Engineer: The target is a DUF3828 domain-containing protein, with the sequence: MRKTGMFMIAGLLLAPAVQAAPACQEPVAVARAFYEATTGNGDLLEPPPALVSPAFGKALRGERACQVREEGICTIDSDPWLDAQDGDIESPVRYIWKEASATSGQVEMRYSVWKKAYVTRMPMVRQGQGCWQVDDILTNSGRSVRKILAQPVP

The starting minibinder is: DRGLEYIERLAERAEDRNPAEVFSYVRDYLLYRIDYLRRRGRRRPAEDRRLLFRAQELLRRFRARSDVSAEEKRAAEKLYWAVARYARYLREQQ

Backbone model:
Amino acid sequence: MRKTGMFMIAGLLLAPAVQAAPACQEPVAVARAFYEATTGNGDLLEPPPALVSPAFGKALRGERACQVREEGICTIDSDPWLDAQDGDIESPVRYIWKEASATSGQVEMRYSVWKKAYVTRMPMVRQGQGCWQVDDILTNSGRSVRKILAQPVP
Amino acid sequence: DRGLEYIERLAERAEDRNPAEVFSYVRDYLLYRIDYLRRRGRRRPAEDRRLLFRAQELLRRFRARSDVSAEEKRAAEKLYWAVARYARYLREQQ
């Protein structure tokens, strides 16, 4: 008969309840999570819904639906993250928050490929006191994913 | 040709096969198919686009497997976008 086992069980029940749902994350944490969810083994068109704005989420879902209807590509035909002809995004990736207002700003994702510097930008928004969400991807060359997704199918 | 049937068979069997074997088949087939299309022209553009889309779907499923190395996932992602660019090129030639 051990006293510590019973007390530890009761203590653990109280502690786990605090971890149920995180508060709103900082813009960099959201942008990092979005990048990690949509590269490598992730899918750009099906990100976790909480990470993207309603408008960006709608655009991404629309592109998926268009790919299904066309049985092929729709508008996007290049990797928005790797804006180089070849190579890989090299660690470490740095994220810099650039606030514009209480509800808007931009996260700069800075990386290297073959020691050359690149910057991908993620416009960030929130509605009132809501959580930060990714609203677009702006490639190093300045292409907007939302603008690409809005183009008519050729 | 039998490209669409081949991709569909790979998709049906992908979960049962060794990941490196699946990637090698998809990579080699796509490189062969791209080269073939360049030499022979684009006589069936809708069929060719469907073939490329099915290959992209197979590459996405391959990347999602937990037993695929990070290097193989990156190679598959690069091939996925190369196929997308080629599919765009085929559409613009119509």
């Amino acid at each position: 008969m051990r006293k510590t086992g019973m007390f530890m069980i009761a203590g653990l029940l109280l502690a786990p309840a605090v971890q149920a749902a995180p508060a709103c994350q900082e813009p960099v944490a959201v942008a990092r999570a979005f990048y990690e969810a949509t590269t490598g083994n992730g899918d750009l068109l099906e990100p976790p819904p909480a990470l993207v704005s309603p408008a960006f989420g709608k655009a991404l879902r629309g592109e998926r639906a268009c790919q299904v209807r066309e049985e092929g590509i729709c508008t996007i035909d290049s990797d928005p993250w790797l804006d180089a002809q070849d190579g890989d995004i090299e660690s470490p990736v740095r994220y810099i928050w650039k606030e514009a207002s209480a509800t808007s700003g931009q996260v700069e994702m800075r990386y290297s490929v073959w020691k050359k510097a690149y910057v991908t930008r993620m416009p960030m928004v929130r509605q009132g006191q809501g959580c930060w969400q990714v609203d677009d991807i702006l490639t190093n060359s300045g292409r907007s994913v939302r603008k690409i997704l809005a183009q008519p199918v050729p | 040709d039998r490209g669409l049937e081949y991709i569909e068979r790979l998709a049906e069997r992908a979960e049962d096969r060794n990941p490196a074997e699946v990637f090698s088949y998809v990579r080699d087939y796509l490189l062969y198919r791209i080269d073939y299309l360049r030499r022979r022209g684009r006589r069936r553009p809708a069929e060719d686009r469907r073939l490329l889309f099915r290959a992209q779907e197979l590459l996405r499923r391959f990347r999602a497997r937990s037993d695929v190395s990070a290097e193989e996932k990156r190679a598959a992602e690069k091939l996925y976008w190369a196929v997308a660019r080629y599919a765009r090129y085929l559409r613009e030639q119509q």

Analyst: All structures and outcomes here come from a structural model and are unverified by measurement.

Engineer: The first candidate is A84->Y, in the binder's fourth helix. What happens?

Analyst: The alanine rests against target D77. The substitution is predicted to weaken binding, and no reliable pose emerges. A tyrosine ring may be too bulky for this spot, so the starting design remains the parent sequence.

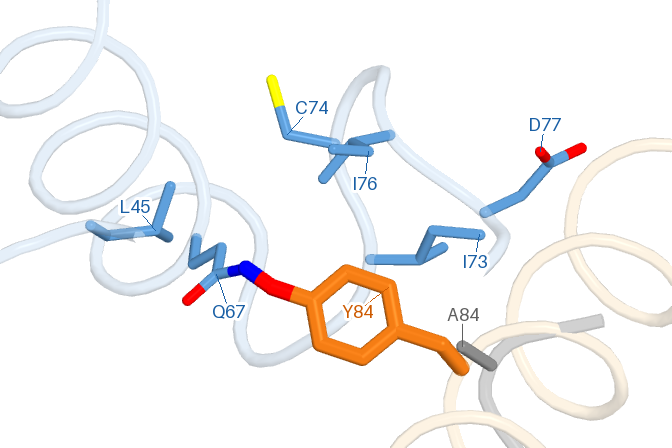
Binder A84->Y near target I73, I76 and D77, with the old side chain gray, the new one orange and target residues blue. The close-ups each come from a single predicted structure, whose polar contacts are dashed; the text counts only contacts that most of the models share.

Engineer: What about R74->H with W81->Q, in the same helix?

Analyst: R74 forms a salt bridge with target D88, while W81 lies across the target loop from I76 to D79. The pair ranks worse and is dropped. Its placement is uncertain, and losing either the charge or the broad aromatic surface could be responsible.

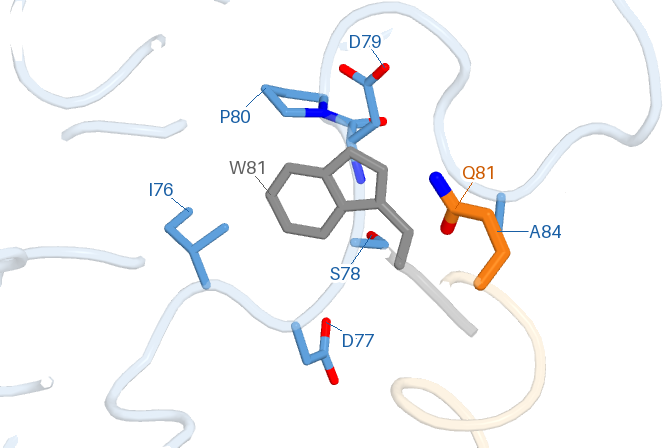
Binder W81->Q beside target I76, D77, S78 and D79.

Engineer: And K73->R with R74->N?

Analyst: K73 leans on target N41, and R74 has its salt bridge to target D88. The modelled interaction gets stronger, making this the parent sequence. R73 reaches target G40 as well as N41, N74 hydrogen-bonds to target D88, and binder R60 now touches target R64. Broader loop coverage or a compact polar contact may help, but this candidate cannot separate them.

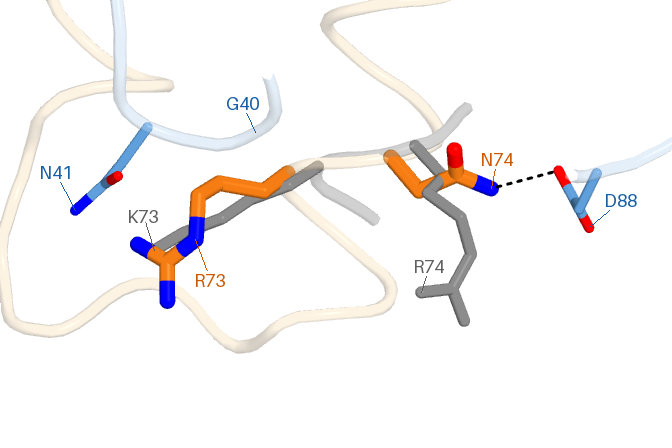
Binder K73->R and R74->N with target G40, N41 and D88.

Engineer: Suppose we combine R49->A and N74->E.

Analyst: R49, in the third helix, grazes target E71 and G72, and N74 bonds to target D88. This candidate is predicted to bind far more weakly and is discarded. It has no dependable pose, but charge is a plausible cause: it removes a positive group near one target acid and puts a negative group beside another.

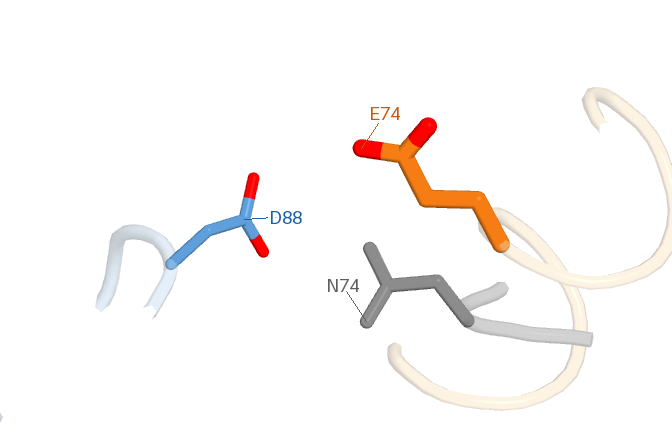
Binder N74->E next to target D88.

Engineer: How do R63->K and A87->S fare?

Analyst: R63, in helix three, hydrogen-bonds to the backbone of target G40 and G42, and A87, in helix four, sits against target I73. The pair ranks better and is carried forward. Both new residues keep those contacts. Binder R88 picks up packing with target I73, while binder E77 loses a hydrogen bond to target T39. These shifts do not clearly explain the gain or say which substitution supplies it.

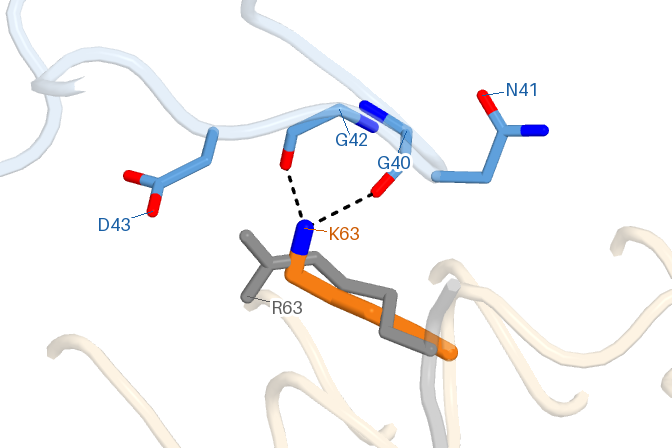
Binder R63->K beside the target loop from G40 to D43.

Engineer: What does F53->W do?

Analyst: F53, in helix three, covers target Q67, E71 and G72, where a target helix runs into a loop. Predicted binding is essentially unchanged, so phenylalanine stays. Tryptophan covers the same residues, suggesting its extra ring finds little more to grip.

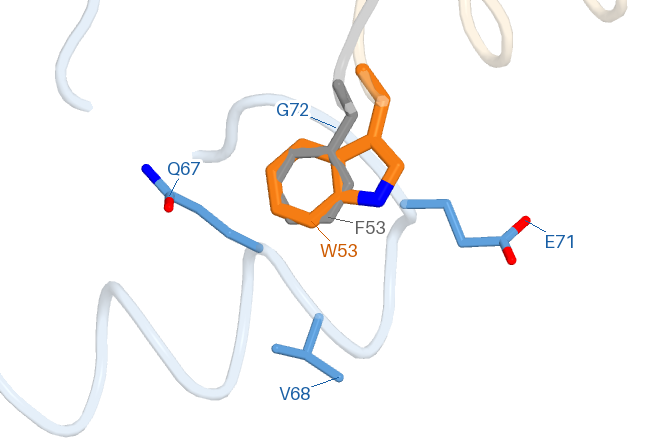
Binder F53->W against target Q67, V68, E71 and G72.

Engineer: Then G3->F together with K63->R?

Analyst: G3, in the first helix, makes no lasting target contact, while K63 bonds to the backbone of target G40 and G42. The candidate is inferior by the score and is set aside. Arginine makes the same bonds and F3 stays clear of the target, so the contacts offer no explanation.

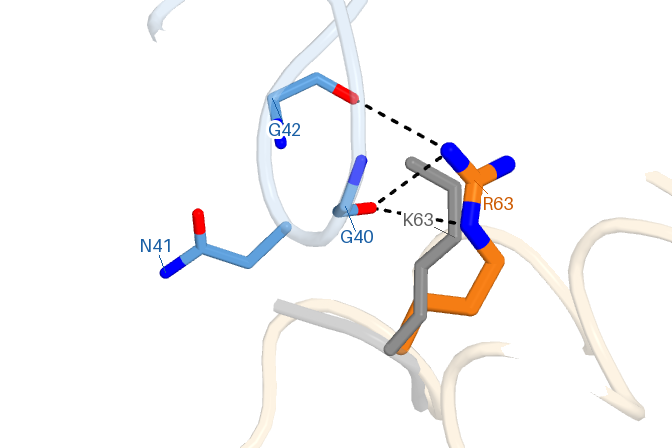
Binder K63->R near target G40, N41 and G42.

Engineer: What if the substitution is F53->Y?

Analyst: Starting from that same ring over target Q67, E71 and G72, the design ranks about level, and the parent sequence stands. Tyrosine preserves the packing, so the aromatic face seems to matter more than an added hydroxyl.

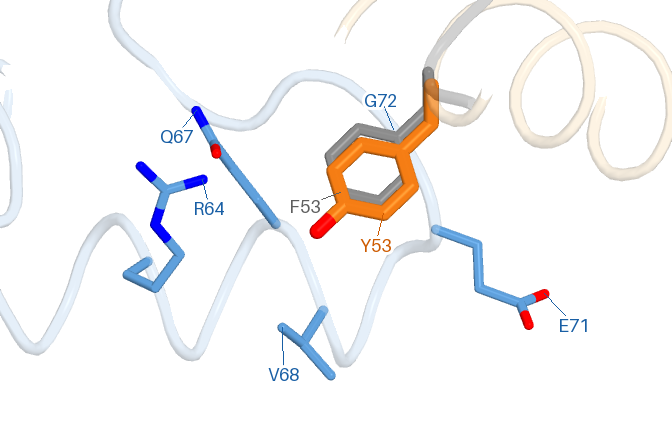
Binder F53->Y with target R64, Q67, V68, E71 and G72.

Engineer: How about Q56->M, one helical turn along?

Analyst: Q56 only brushes target I73. The substitution is predicted to strengthen binding and joins the parent sequence. Methionine settles against that isoleucine, and a flexible nonpolar chain probably suits it better than an amide does. Salt bridges also appear from binder R54, E57 and R60 to target E71, R64 and E46, respectively.

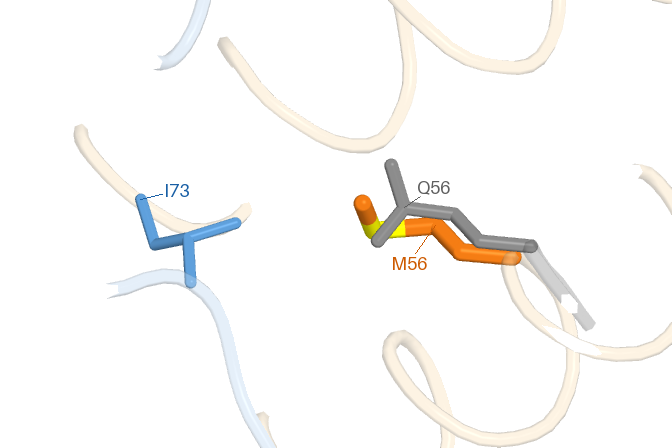
Binder Q56->M beside target I73.

Engineer: What comes of E8->L, in the first helix?

Analyst: E8 has no persistent contact with the target. The leucine version is superior by the score and becomes the parent sequence. L8 makes no steady contact either, and the bridge from binder R54 to target E71 disappears. The interface does not account for the gain, though leucine might stabilize the binder's own fold.

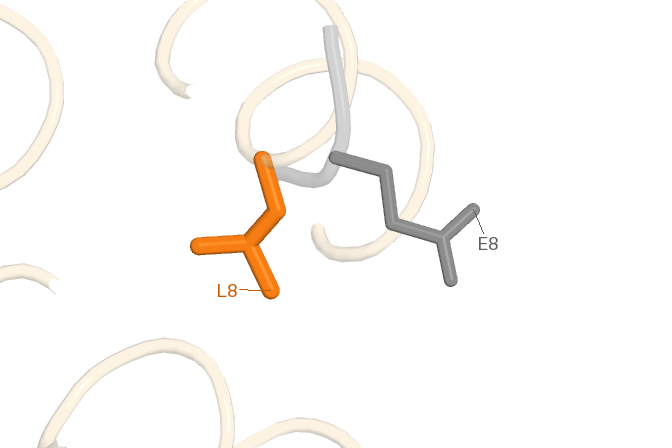
Binder E8->L, with the old binder laid onto the new pose and no target residue close enough to draw.

Engineer: And N74->R on its own?

Analyst: N74 holds its hydrogen bond to target D88. With arginine back, the modelled interaction gets weaker, so asparagine is retained. R74 merely packs against the aspartate. The shorter amide may be better placed for bonding here, despite having no charge.

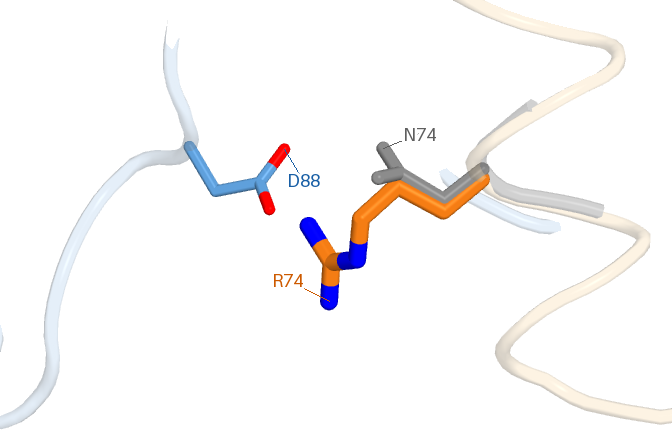
Binder N74->R next to target D88.

Engineer: What about pairing R49->M with F53->W?

Analyst: R49 skims target E71, and F53 lies over target Q67, E71 and G72. The pair is predicted to weaken binding and is not kept. Both positions retain their contacts, and binder K63 gains a backbone bond to target G40, but binder W81 loses touch with target L44. Tryptophan alone was neutral in an earlier parent sequence, which casts suspicion on the lost charge at binder position 49 without proving it.

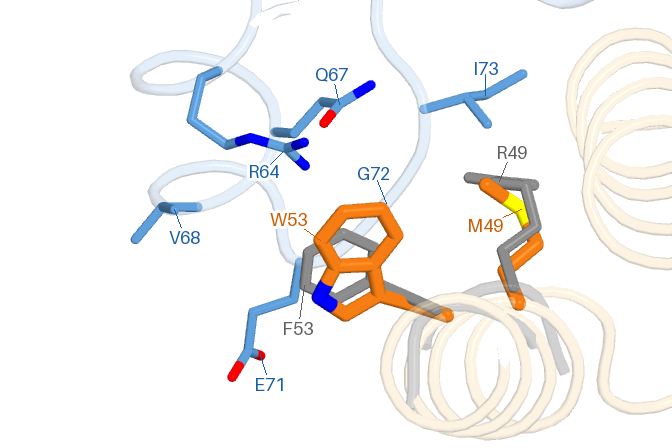
Binder F53->W and R49->M near target Q67, E71, G72 and I73.

Engineer: And R49->M with N74->R?

Analyst: Again R49 is at the edge of target E71, and N74 bonds to target D88. This ranks worse, leaving the parent sequence as it is. M49 hardly meets the target, R74 forms a salt bridge with target D88, and binder K63 bonds to target G40, while binder E57 loses its bridge to target R64. Gaining one salt bridge evidently need not improve the whole design.

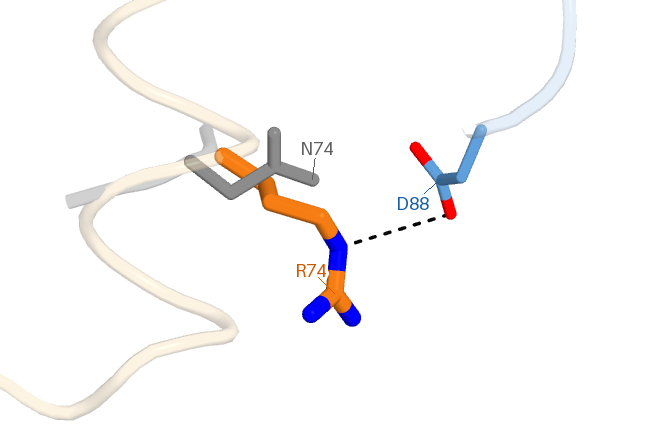
Binder N74->R and its target neighbor D88.

Engineer: What is the effect of E77->N, in helix four?

Analyst: E77 sits close to target D79, acid beside acid. The modelled interaction is about as strong as before, so glutamate remains. N77 hydrogen-bonds to target D79, and binder R60 packs against target D43. The chemistry looks more agreeable, but perhaps the original repulsion costs little.

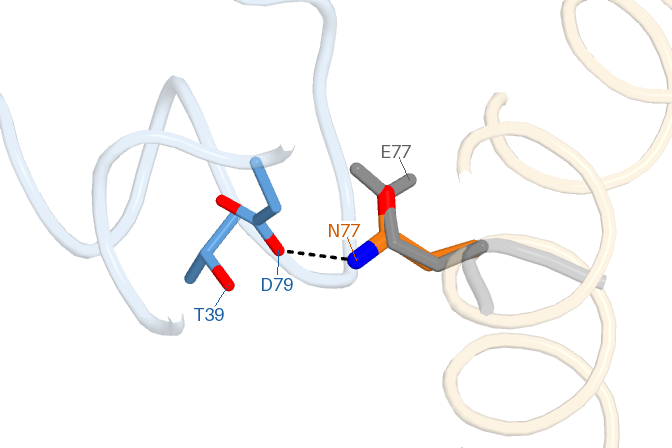
Binder E77->N with target T39 and D79.

Engineer: How does Y80->H with A84->F turn out?

Analyst: Y80, also in helix four, lightly touches target Q67, and A84 rests on target D77. The candidate ranks far worse and is rejected, with no trustworthy pose. Histidine may contribute, but the result echoes A84->Y and suggests there is little room for a ring at binder position 84.

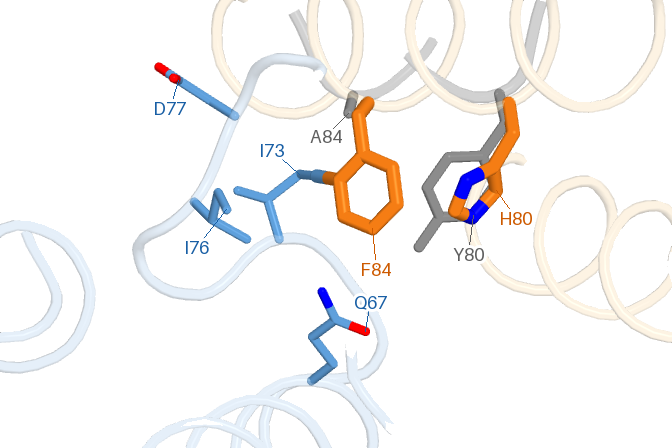
Binder A84->F and Y80->H near target Q67, I73, I76 and D77.

Engineer: What about R60->N, in helix three?

Analyst: R60 bridges target D43 and E46 while lying against the like-charged target R64. The design is predicted to bind more weakly, so arginine stays. N60 offers only a hydrogen bond to target D43. Binder K63 gains a bond to target G40, but binder E57 parts from target R64 and binder W81 from target L44. Spanning the acids probably takes both length and positive charge.

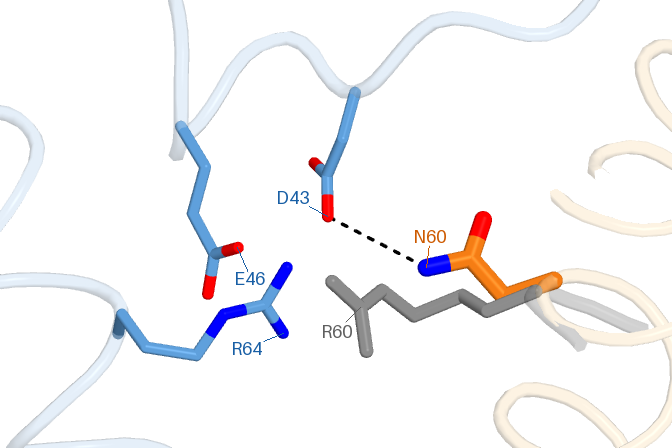
Binder R60->N among target D43, E46 and R64.

Engineer: And F53->Q combined with R60->Y?

Analyst: F53 supplies the ring over target Q67, E71 and G72, and R60 the bridges to target D43 and E46. The modelled interaction gets much weaker, and the pair is dropped. No pose is convincing. Removing aromatic packing and charge pairing together is a likely cause, though their shares are unknown.

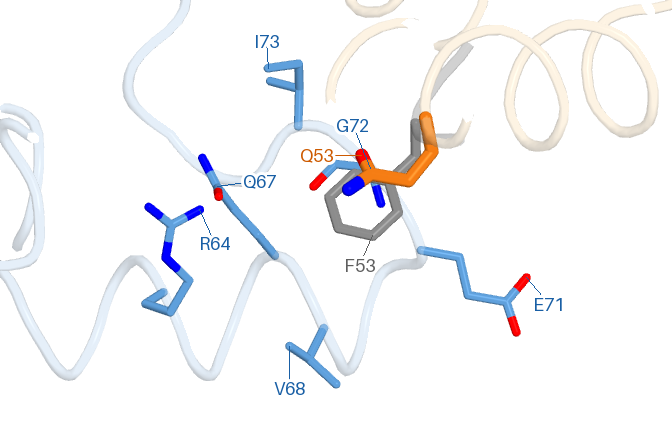
Binder F53->Q near target R64, Q67, E71 and G72.

Engineer: Which design comes out best?

Analyst: The one carrying E8->L, Q56->M, R63->K, K73->R, R74->N and A87->S. It ranks far better than the start, and its interface is predicted with confidence.

Its sequence is: DRGLEYILRLAERAEDRNPAEVFSYVRDYLLYRIDYLRRRGRRRPAEDRRLLFRAMELLRRFKARSDVSAEERNAAEKLYWAVARYSRYLREQQ

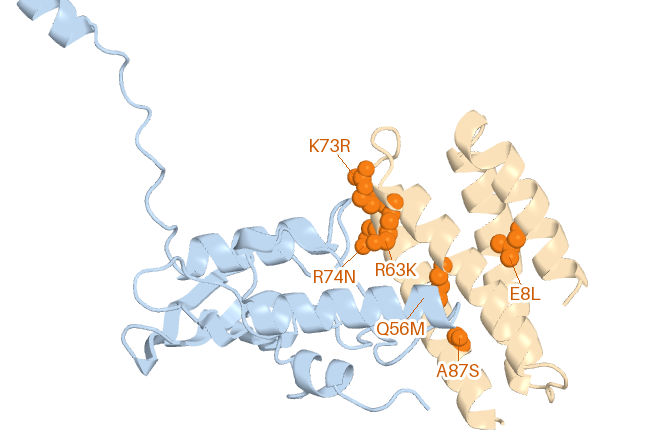
The final complex, with the target pale blue, the binder pale orange and side chains that differ from the start as orange spheres.

Engineer: So what does this target want from a binder?

Analyst: The predictions favor two helices that combine nonpolar packing with well-placed positive charges. On binder helix three, that means an aromatic at 53 over target Q67, E71 and G72, methionine at 56 against target I73, and arginine at 60 between target D43 and E46. Binder E57 pairs with target R64, and binder K63 bonds to the target backbone at G42.

On binder helix four, R73 covers target G40 and N41, N74 and K78 engage target D88, and W81 spans target L44 and I76 to D79. Small residues at binder 84 and 87 lie against target D77 and I73, while binder R88 bridges to target D77 and binder R91 bonds to the target backbone at I73 and C74. Binder K78, R88 and R91 are never varied, so their support is structural only.

The predictions argue against replacing binder R60 with a neutral residue, a ring at binder 84, or arginine instead of asparagine at binder 74. From paired substitutions only, they also caution against an acid facing target D88 and against giving up binder R49, W81 or the aromatic at 53.